# Changing a minibinder against a type VI secretion lipoprotein

The target is a type VI secretion system-associated lipoprotein from Alphaproteobacteria.

Target sequence: MKRRFLFSAPIVLLAAGCGPPPPAAVDLTVKAAADLNRNAAGTPLSVAVRLYGLNARSRFLGADAYALMDKENAVLGDEGTRLEEIVVKPGEIRKLAIVPKPDVRFIGAAVLFQDIDRARWRSIAPIAASGLTRLVLTLGSSQSELEPA

Starting binder: DDIDDIDEEFEERLVIILQRYRLKFRFILRRIQEAIARIRSNGDAAAARELRKLLKKLRKALNRFADRLFRLLRGYRRRRRRRWRRRAGRRAQ

Structure prediction before any mutation:
Amino acid sequence: MKRRFLFSAPIVLLAAGCGPPPPAAVDLTVKAAADLNRNAAGTPLSVAVRLYGLNARSRFLGADAYALMDKENAVLGDEGTRLEEIVVKPGEIRKLAIVPKPDVRFIGAAVLFQDIDRARWRSIAPIAASGLTRLVLTLGSSQSELEPA
Amino acid sequence: DDIDDIDEEFEERLVIILQRYRLKFRFILRRIQEAIARIRSNGDAAAARELRKLLKKLRKALNRFADRLFRLLRGYRRRRRRRWRRRAGRRAQ
């Protein structure tokens, strides 16, 4: 009974397919409506978008918008960190490739809408622990939605 | 064109600064209004102390906002000037 032979024989096909799992990766498409982030006069405006890598949902989902924008590290603690901060224009389609840290399980989006108190400024989606996840972030006049592609 | 890239980066950074500070001022001003309402309704001494702290916070936020804008503008003008000098070639020394 040989440990090396047992170690390689039945698992040889699994070992050939059992290399380290691919690292997690995210392909994010951001789609902004033509009426993005309207001000009181009805004019569409560009908007800042923060993207977070999160290992858990609770602090992000419970966050006050103003506190998150002002002191994100204190609000999120060890549950997450900011990955990107971008500006998105009305009608823009933007593609991002994200390689998150190994412990990230969700992508969170926080959008600095003009009327943030009435906006759906926050959205979140799970990602796979390995391999590619494709997401679409849809931005309307005062709402954001993050969904699998 | 390098100048188009410099202008584009400046515009993005400007929007980020403006939108971050818009929210920060909105929050501070809301808390100021709440403190004033407490003072008017019952002469709340703790609300008066909080109002003084909020006014200091507002002043500091205004100063940081101005500093960030000034630094952004200075950096932008310096980068644009340097690019123009390279494009125009070398000068007789």

All structures here are modeled, so every effect on binding is a prediction rather than a measurement.

## Step 1: R22Y and F27N

In the binder's first helix, Arg22 lies against the target's Gln114 and hydrogen-bonds to its backbone, while Phe27 rests on the target's Tyr66. What happens with tyrosine at 22 and asparagine at 27?

Result: Computed binding goes up, and this design becomes the current lead. Both new residues keep their partners, but the hydrogen bond disappears, and binder Gln19 and Leu23 lose some contacts. The contacts do not explain the gain.

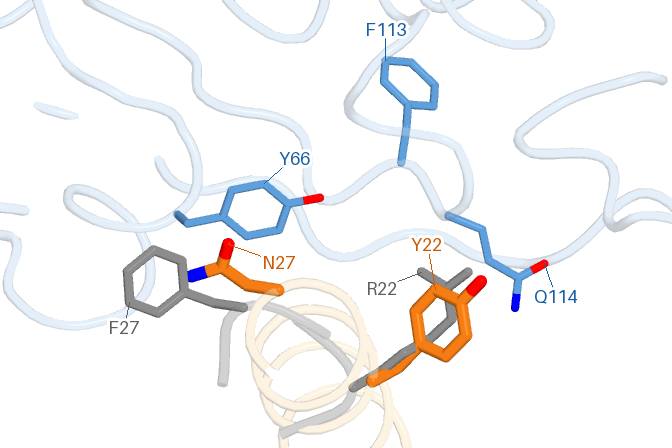
R22Y and F27N beside target Tyr66 and Gln114, with old side chains in gray, new ones in orange and target residues in blue. Only one of the repeated predictions is pictured each time, with dashes for its possible hydrogen bonds; only those that persist from model to model count as bonds in the text.

## Step 2: I16A and Y22H

Binder Ile16 covers Glu85 and Val87 on a target strand, and Tyr22 meets target Gln114. How do alanine and histidine compare?

Result: The variant is less likely to bind, by the model. His22 adds a hydrogen bond to the Gln114 backbone, but Ala16 only grazes the strand. The lost nonpolar cover may outweigh the new bond.

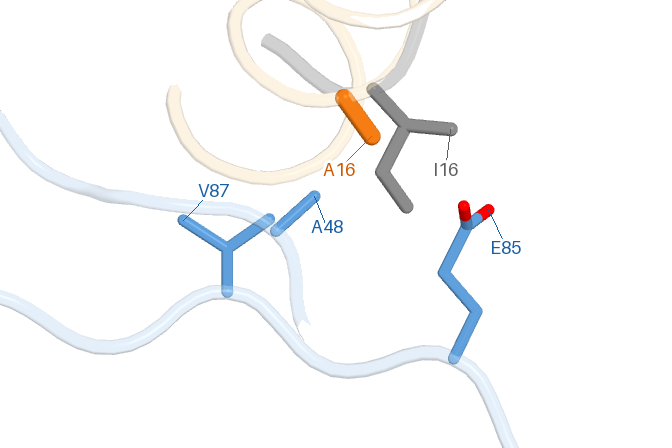
I16A near target Ala48, Glu85 and Val87.

## Step 3: R20K, L23Y and R30N

Binder Arg20 sits near the target's like-charged Arg50, Leu23 nestles against target Leu112 and Ile116, and Arg30 brushes target Tyr66. What do lysine, tyrosine and asparagine do in these places?

Result: Computed binding drops sharply, and no reliable pose emerges. Tyrosine may be too bulky for leucine's spot, though any of the three changes could contribute.

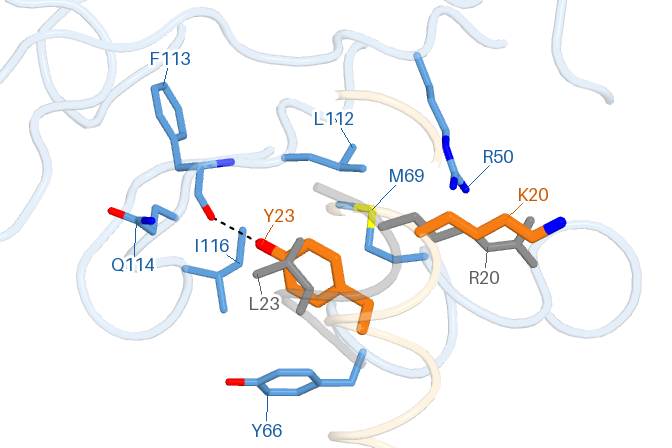
L23Y and R20K with target Arg50, Leu112 and Ile116.

## Step 4: L23I and K24E

Next to Leu23 and its nonpolar partners, binder Lys24 forms a salt bridge with target Asp70. What follows from isoleucine at 23 and glutamate at 24?

Result: Computed binding goes down. Ile23 keeps leucine's partners and also reaches target Tyr66 and Met69, but Glu24 puts a negative charge beside Asp70. Binder Arg20 now bridges to Asp70, while Arg26 loses its bridge to target Asp117. Charge repulsion is a plausible cause.

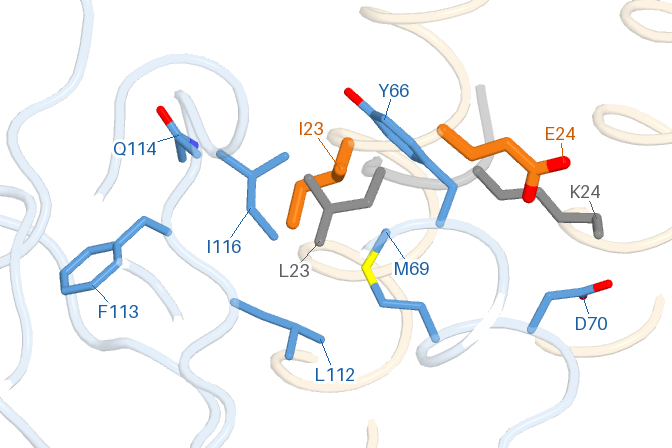
L23I and K24E with target Met69, Asp70, Leu112 and Ile116.

## Step 5: Q19H and R30E

Binder Gln19 hydrogen-bonds to the backbone of target Ser46 and Ala48 and touches Val47, while Arg30 skims target Tyr66. How do histidine and glutamate fare?

Result: By the model, this design is much less likely to bind. His19 keeps the Ala48 bond but loses the one to Ser46, and Glu30 lands near the target's negative Asp117. Both probably hurt: histidine cannot copy the geometry of glutamine's amide, and like charges repel.

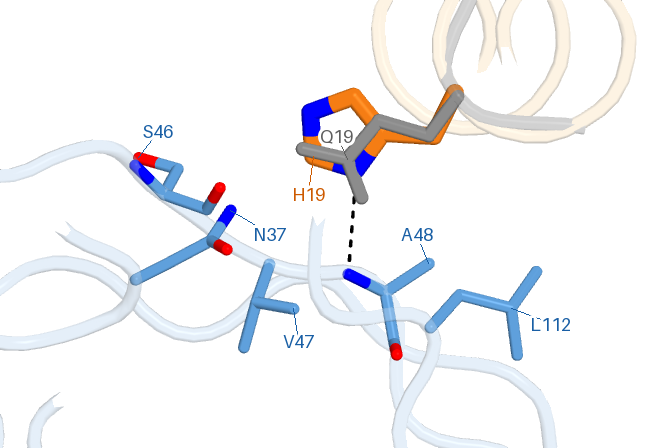
Q19H beside target Ser46, Val47 and Ala48.

## Step 6: R26K and N27I

Binder Arg26 hydrogen-bonds to target Tyr66 and forms salt bridges with Asp115 and Asp117. Asn27 also touches Tyr66. What if they become lysine and isoleucine?

Result: Computed binding falls steeply, and the model cannot place the binder with confidence. Lysine keeps the charge, whereas isoleucine trades a polar group for a branched, nonpolar one. This step alone cannot separate their effects.

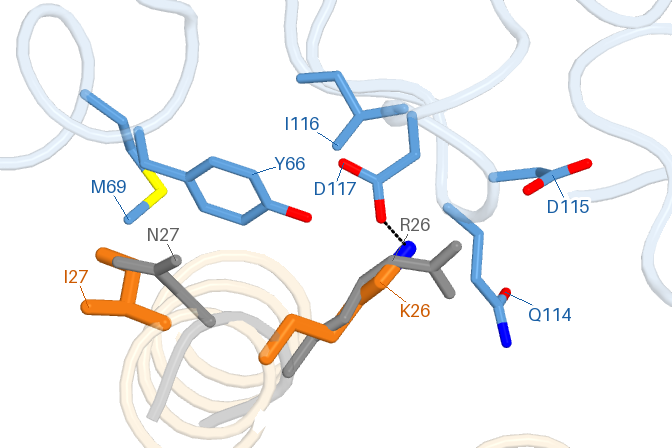
R26K and N27I with target Tyr66, Asp115 and Asp117.

## Step 7: E12D and R30Q

At opposite ends of the interface, binder Glu12 leans on target Val87 and Arg30 lightly touches target Tyr66. What comes of a shorter acid at 12 and a neutral amide at 30?

Result: The design is more likely to bind, by the model, and becomes the current lead. Asp12 still meets Val87, and Gln30 hydrogen-bonds to target Asp117. Binder Gln19 regains contact with target Leu112, as does Leu23 with Tyr66. The new bond and closer fit may explain the gain, though neither change is tested alone.

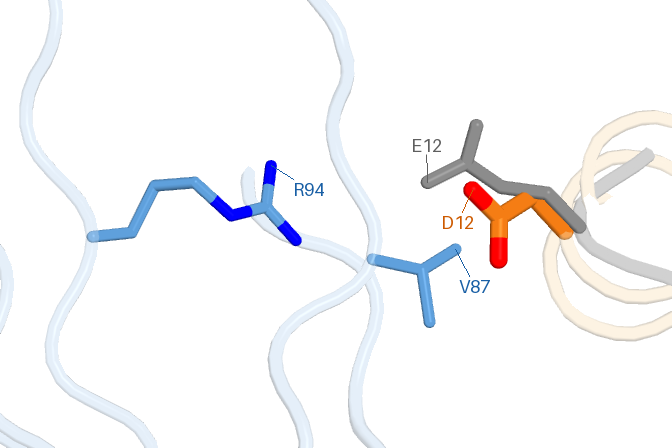
E12D near target Val87 and Arg94.

## Step 8: D12V and Q19R

Binder Asp12 touches target Val87, and Gln19 holds the target backbone at Ser46 and Ala48. What is the effect of valine at 12 and arginine at 19?

Result: Computed binding goes far down, with no trustworthy pose. As with histidine, the likely problem is losing glutamine's fit to the backbone, but Val12 may share the blame.

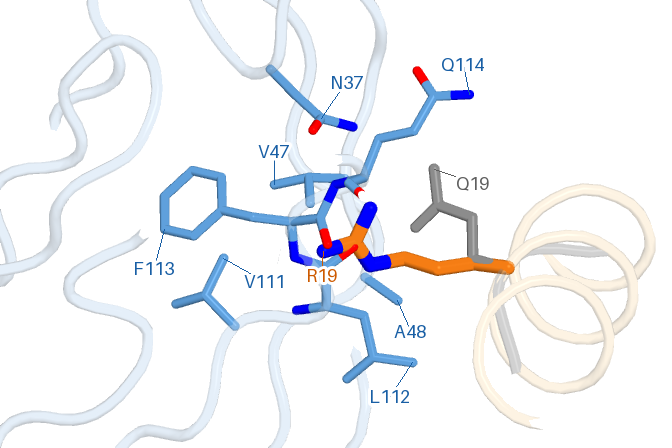
Q19R, overlaid on the earlier design's pose, near target Val47, Ala48 and Leu112.

## Step 9: R26K, R79E and R85A

Binder Arg26 contacts target Tyr66, Asp115 and Asp117. Arg79 and Arg85, in the binder's second helix, have no lasting target contact. What happens with lysine, glutamate and alanine, respectively?

Result: Computed binding rises, and all three changes pass into the current lead. Lys26 keeps the Asp117 bridge and hydrogen-bonds to the target's Gln114 backbone, giving up Tyr66 and Asp115. Glu79 and Ala85 make no steady contact, but might help by trimming the binder's large positive charge. Since lysine is tolerated here, N27I becomes the likelier culprit in step 6.

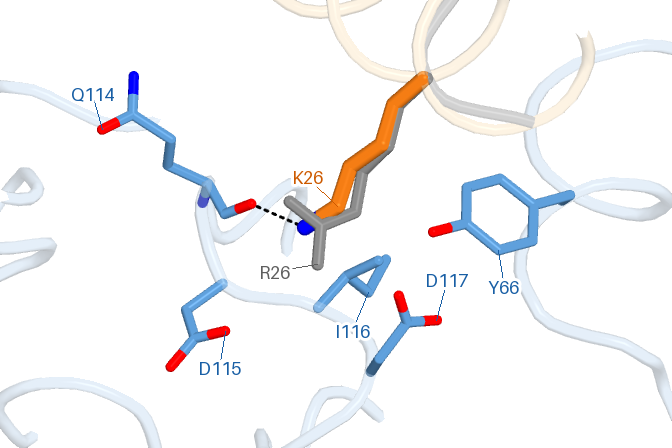
R26K with target Tyr66, Gln114, Asp115 and Asp117.

## Step 10: L23T, K26R and N27I

Binder Leu23 lies against target Tyr66, Leu112 and Ile116, Lys26 engages Gln114 and Asp117, and Asn27 touches Tyr66. How does the trio of threonine, arginine and isoleucine do?

Result: The model finds it far less likely to bind and gives no dependable pose. Earlier leads carry Arg26, so suspicion falls on the small, polar Thr23 and, again, on Ile27.

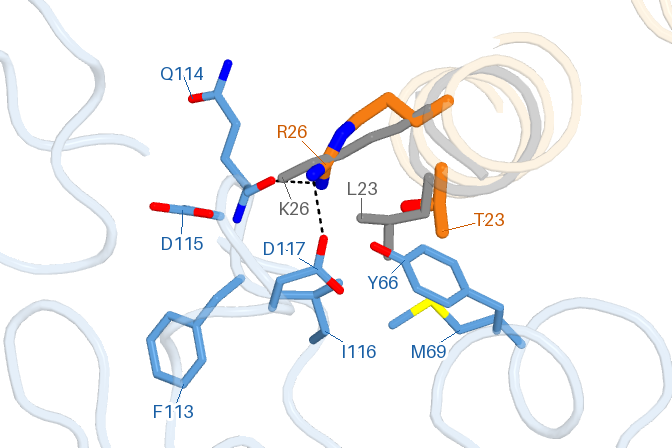
K26R and L23T with target Tyr66, Ile116 and Asp117.

## Step 11: V15I, R20G and L23R

Binder Val15 touches target Val87. Arg20, though near target Arg50, hydrogen-bonds to the Asp70 backbone, and Leu23 occupies its nonpolar patch. What do isoleucine, glycine and arginine bring?

Result: There is a large fall in computed binding. Ile15 keeps Val87, but Gly20 loses touch with the target. Arg23 reaches Met69, Leu112 and Ile116 and bonds to the Leu112 backbone, while binder Gln19 loses its Ala48 bond and its Val47 and Leu112 contacts. A long, charged side chain may dislodge Gln19, and glycine may loosen the helix.

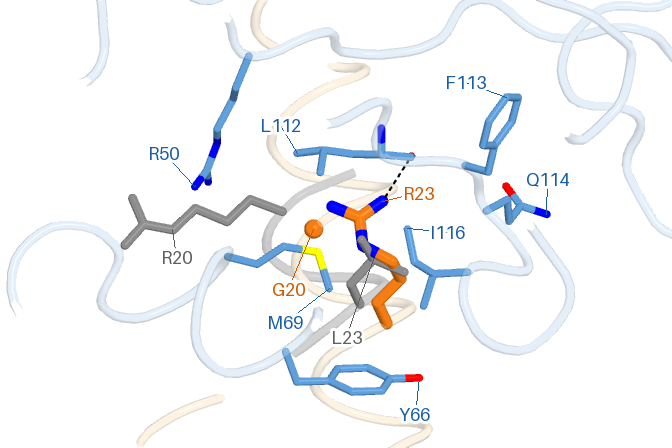
L23R and R20G with target Arg50, Met69, Leu112 and Ile116.

## Step 12: D12E, L23A and K26E

Binder Asp12 meets target Val87, Leu23 sits among Tyr66, Leu112 and Ile116, and Lys26 pairs with Asp117. What if 12 and 26 become glutamate and 23 becomes alanine?

Result: Computed binding plunges, and the placement is uncertain. Earlier leads tolerate Glu12, so the likelier causes are a gap left by Ala23 and repulsion between Glu26 and the target's aspartates.

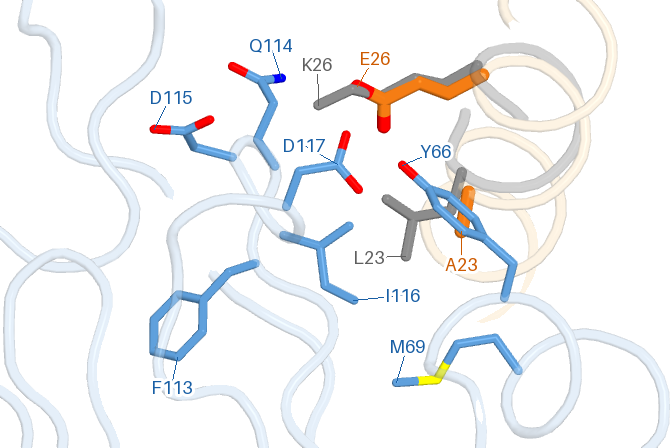
L23A and K26E, overlaid on the earlier design's pose, near target Tyr66, Ile116 and Asp117.

## Step 13: K24R and N27F

Binder Lys24 bridges to target Asp70, and Asn27 rests against Tyr66. How do the larger arginine and phenylalanine compare?

Result: This pair makes binding less likely, by the model. Both keep their partners, but binder Arg20 loses its bond to the Asp70 backbone. Together with step 1, this suggests asparagine suits position 27 better than phenylalanine, though neither step isolates it.

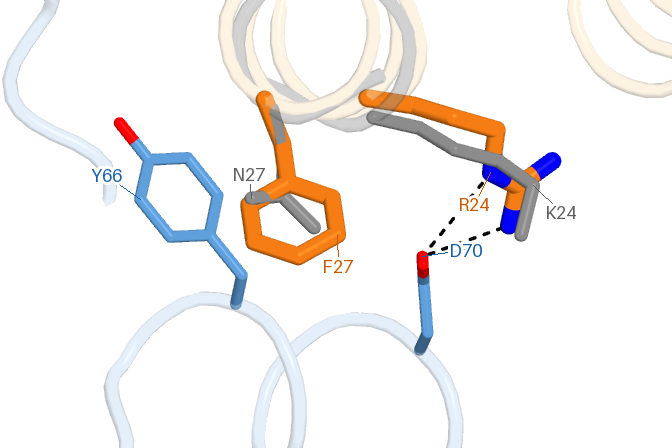
K24R and N27F beside target Tyr66 and Asp70.

## Step 14: Y22N and L23Q

Binder Tyr22 lies along target Gln114, and Leu23 contacts Tyr66, Leu112 and Ile116. What happens with asparagine at 22 and glutamine at 23?

Result: Computed binding goes down heavily, and the model settles on no clear pose. A polar amide probably suits leucine's nonpolar surroundings poorly, and Asn22 offers less surface than a ring.

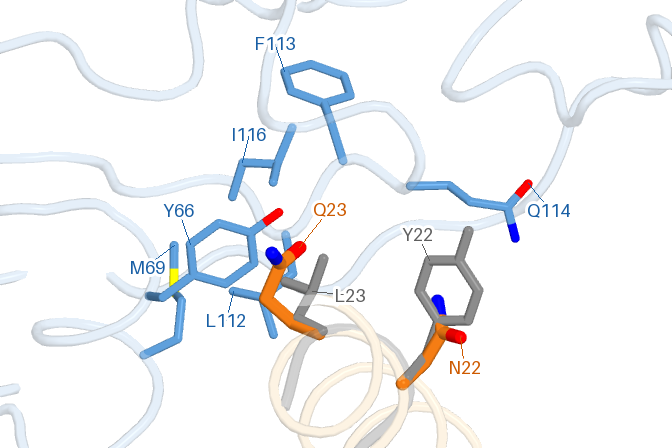
L23Q and Y22N, overlaid on the earlier design's pose, near target Leu112, Gln114 and Ile116.

## Step 15: A37D and D67K

Neither Ala37, in the binder's first helix, nor Asp67, in its second, holds a steady target contact. What do aspartate at 37 and lysine at 67 do?

Result: Computed binding stays about level, and the current lead is kept. Binder Gln30 gains a hydrogen bond to target Tyr66, but both new residues remain off the interface, which probably explains the small effect.

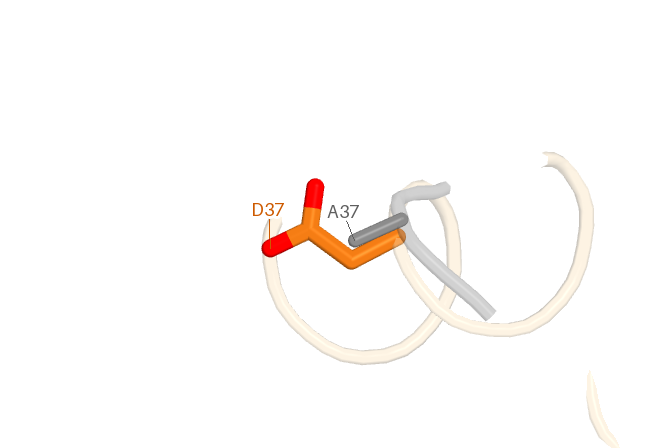
A37D, with no target residue near enough to draw.

## Step 16: I16Y, Q19M and N27M

Binder Ile16 covers target Glu85 and Val87, Gln19 bonds to the Ser46 and Ala48 backbone, and Asn27 meets Tyr66. How does tyrosine at 16 work with methionine at 19 and 27?

Result: By the model, binding becomes much less likely. Tyr16 leaves Val87 but hydrogen-bonds to target Arg50 and Glu85, and Met27 keeps Tyr66. Met19 makes only glancing contacts and neither backbone bond, a loss that likely outweighs tyrosine's additions.

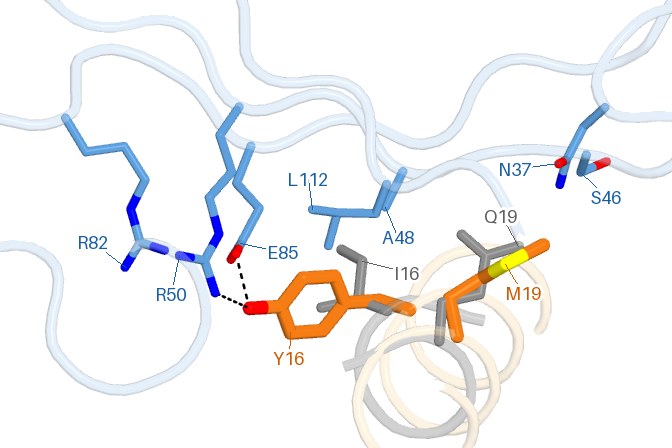
I16Y and Q19M with target Ser46, Ala48, Arg50 and Glu85.

## Step 17: V15I and Q33R

Binder Val15 touches target Val87, while Gln33 has no lasting partner. What follows from isoleucine and arginine?

Result: Computed binding is essentially unchanged, so the current lead stands. Ile15 keeps the Val87 contact and Arg33 finds none. This suggests that the loss in step 11 comes from R20G, L23R or both.

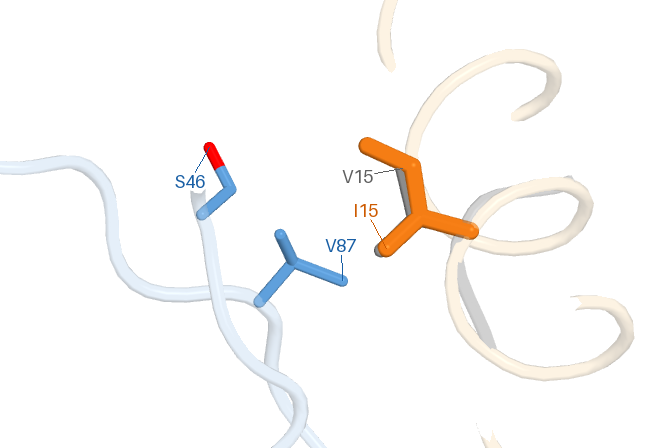
V15I near target Ser46 and Val87.

## The best design

The design from step 9 is the best overall, carrying E12D, R22Y, R26K, F27N, R30Q, R79E and R85A. By the model, it is far more likely to bind than the starting binder, and its interface is confidently predicted.

Final sequence: DDIDDIDEEFEDRLVIILQRYYLKFKNILQRIQEAIARIRSNGDAAAARELRKLLKKLRKALNRFADRLFRLLRGYRRERRRRWARRAGRRAQ

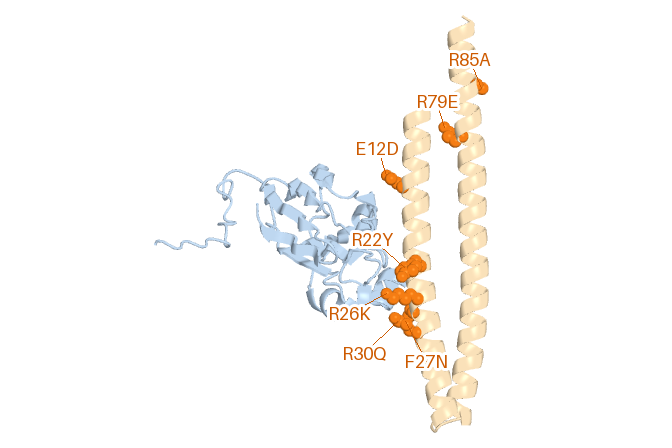
The whole final complex, with the target in pale blue, the binder in pale orange and side chains that differ from the start as orange spheres.

## What this target wants

The predictions favor a single binder helix carrying the interface from position 12 to 30. Every step combines changes, so the preferences at individual positions are inferences.

At the center, they favor Gln19, whose amide bonds to the target's Ser46 and Ala48 backbone, and a medium-sized nonpolar residue at 23, preferably leucine, against Tyr66, Leu112 and Ile116. At one end, Asp12, valine or isoleucine at 15, and Ile16 cover target Val87. Along the helix, Tyr22 lies against target Gln114, Arg20 bonds to the Asp70 backbone, and positive Lys24 and Lys26 pair with Asp70 and Asp117. Neutral amides suit the other end, with Asn27 at target Tyr66 and Gln30 at Asp117.

The predictions argue against replacing Gln19, shrinking Ile16, or putting a tiny, polar, charged or aromatic residue at 23. They also disfavor larger nonpolar residues at 27, and acids at 24, 26 or 30, where they would face the target's aspartates.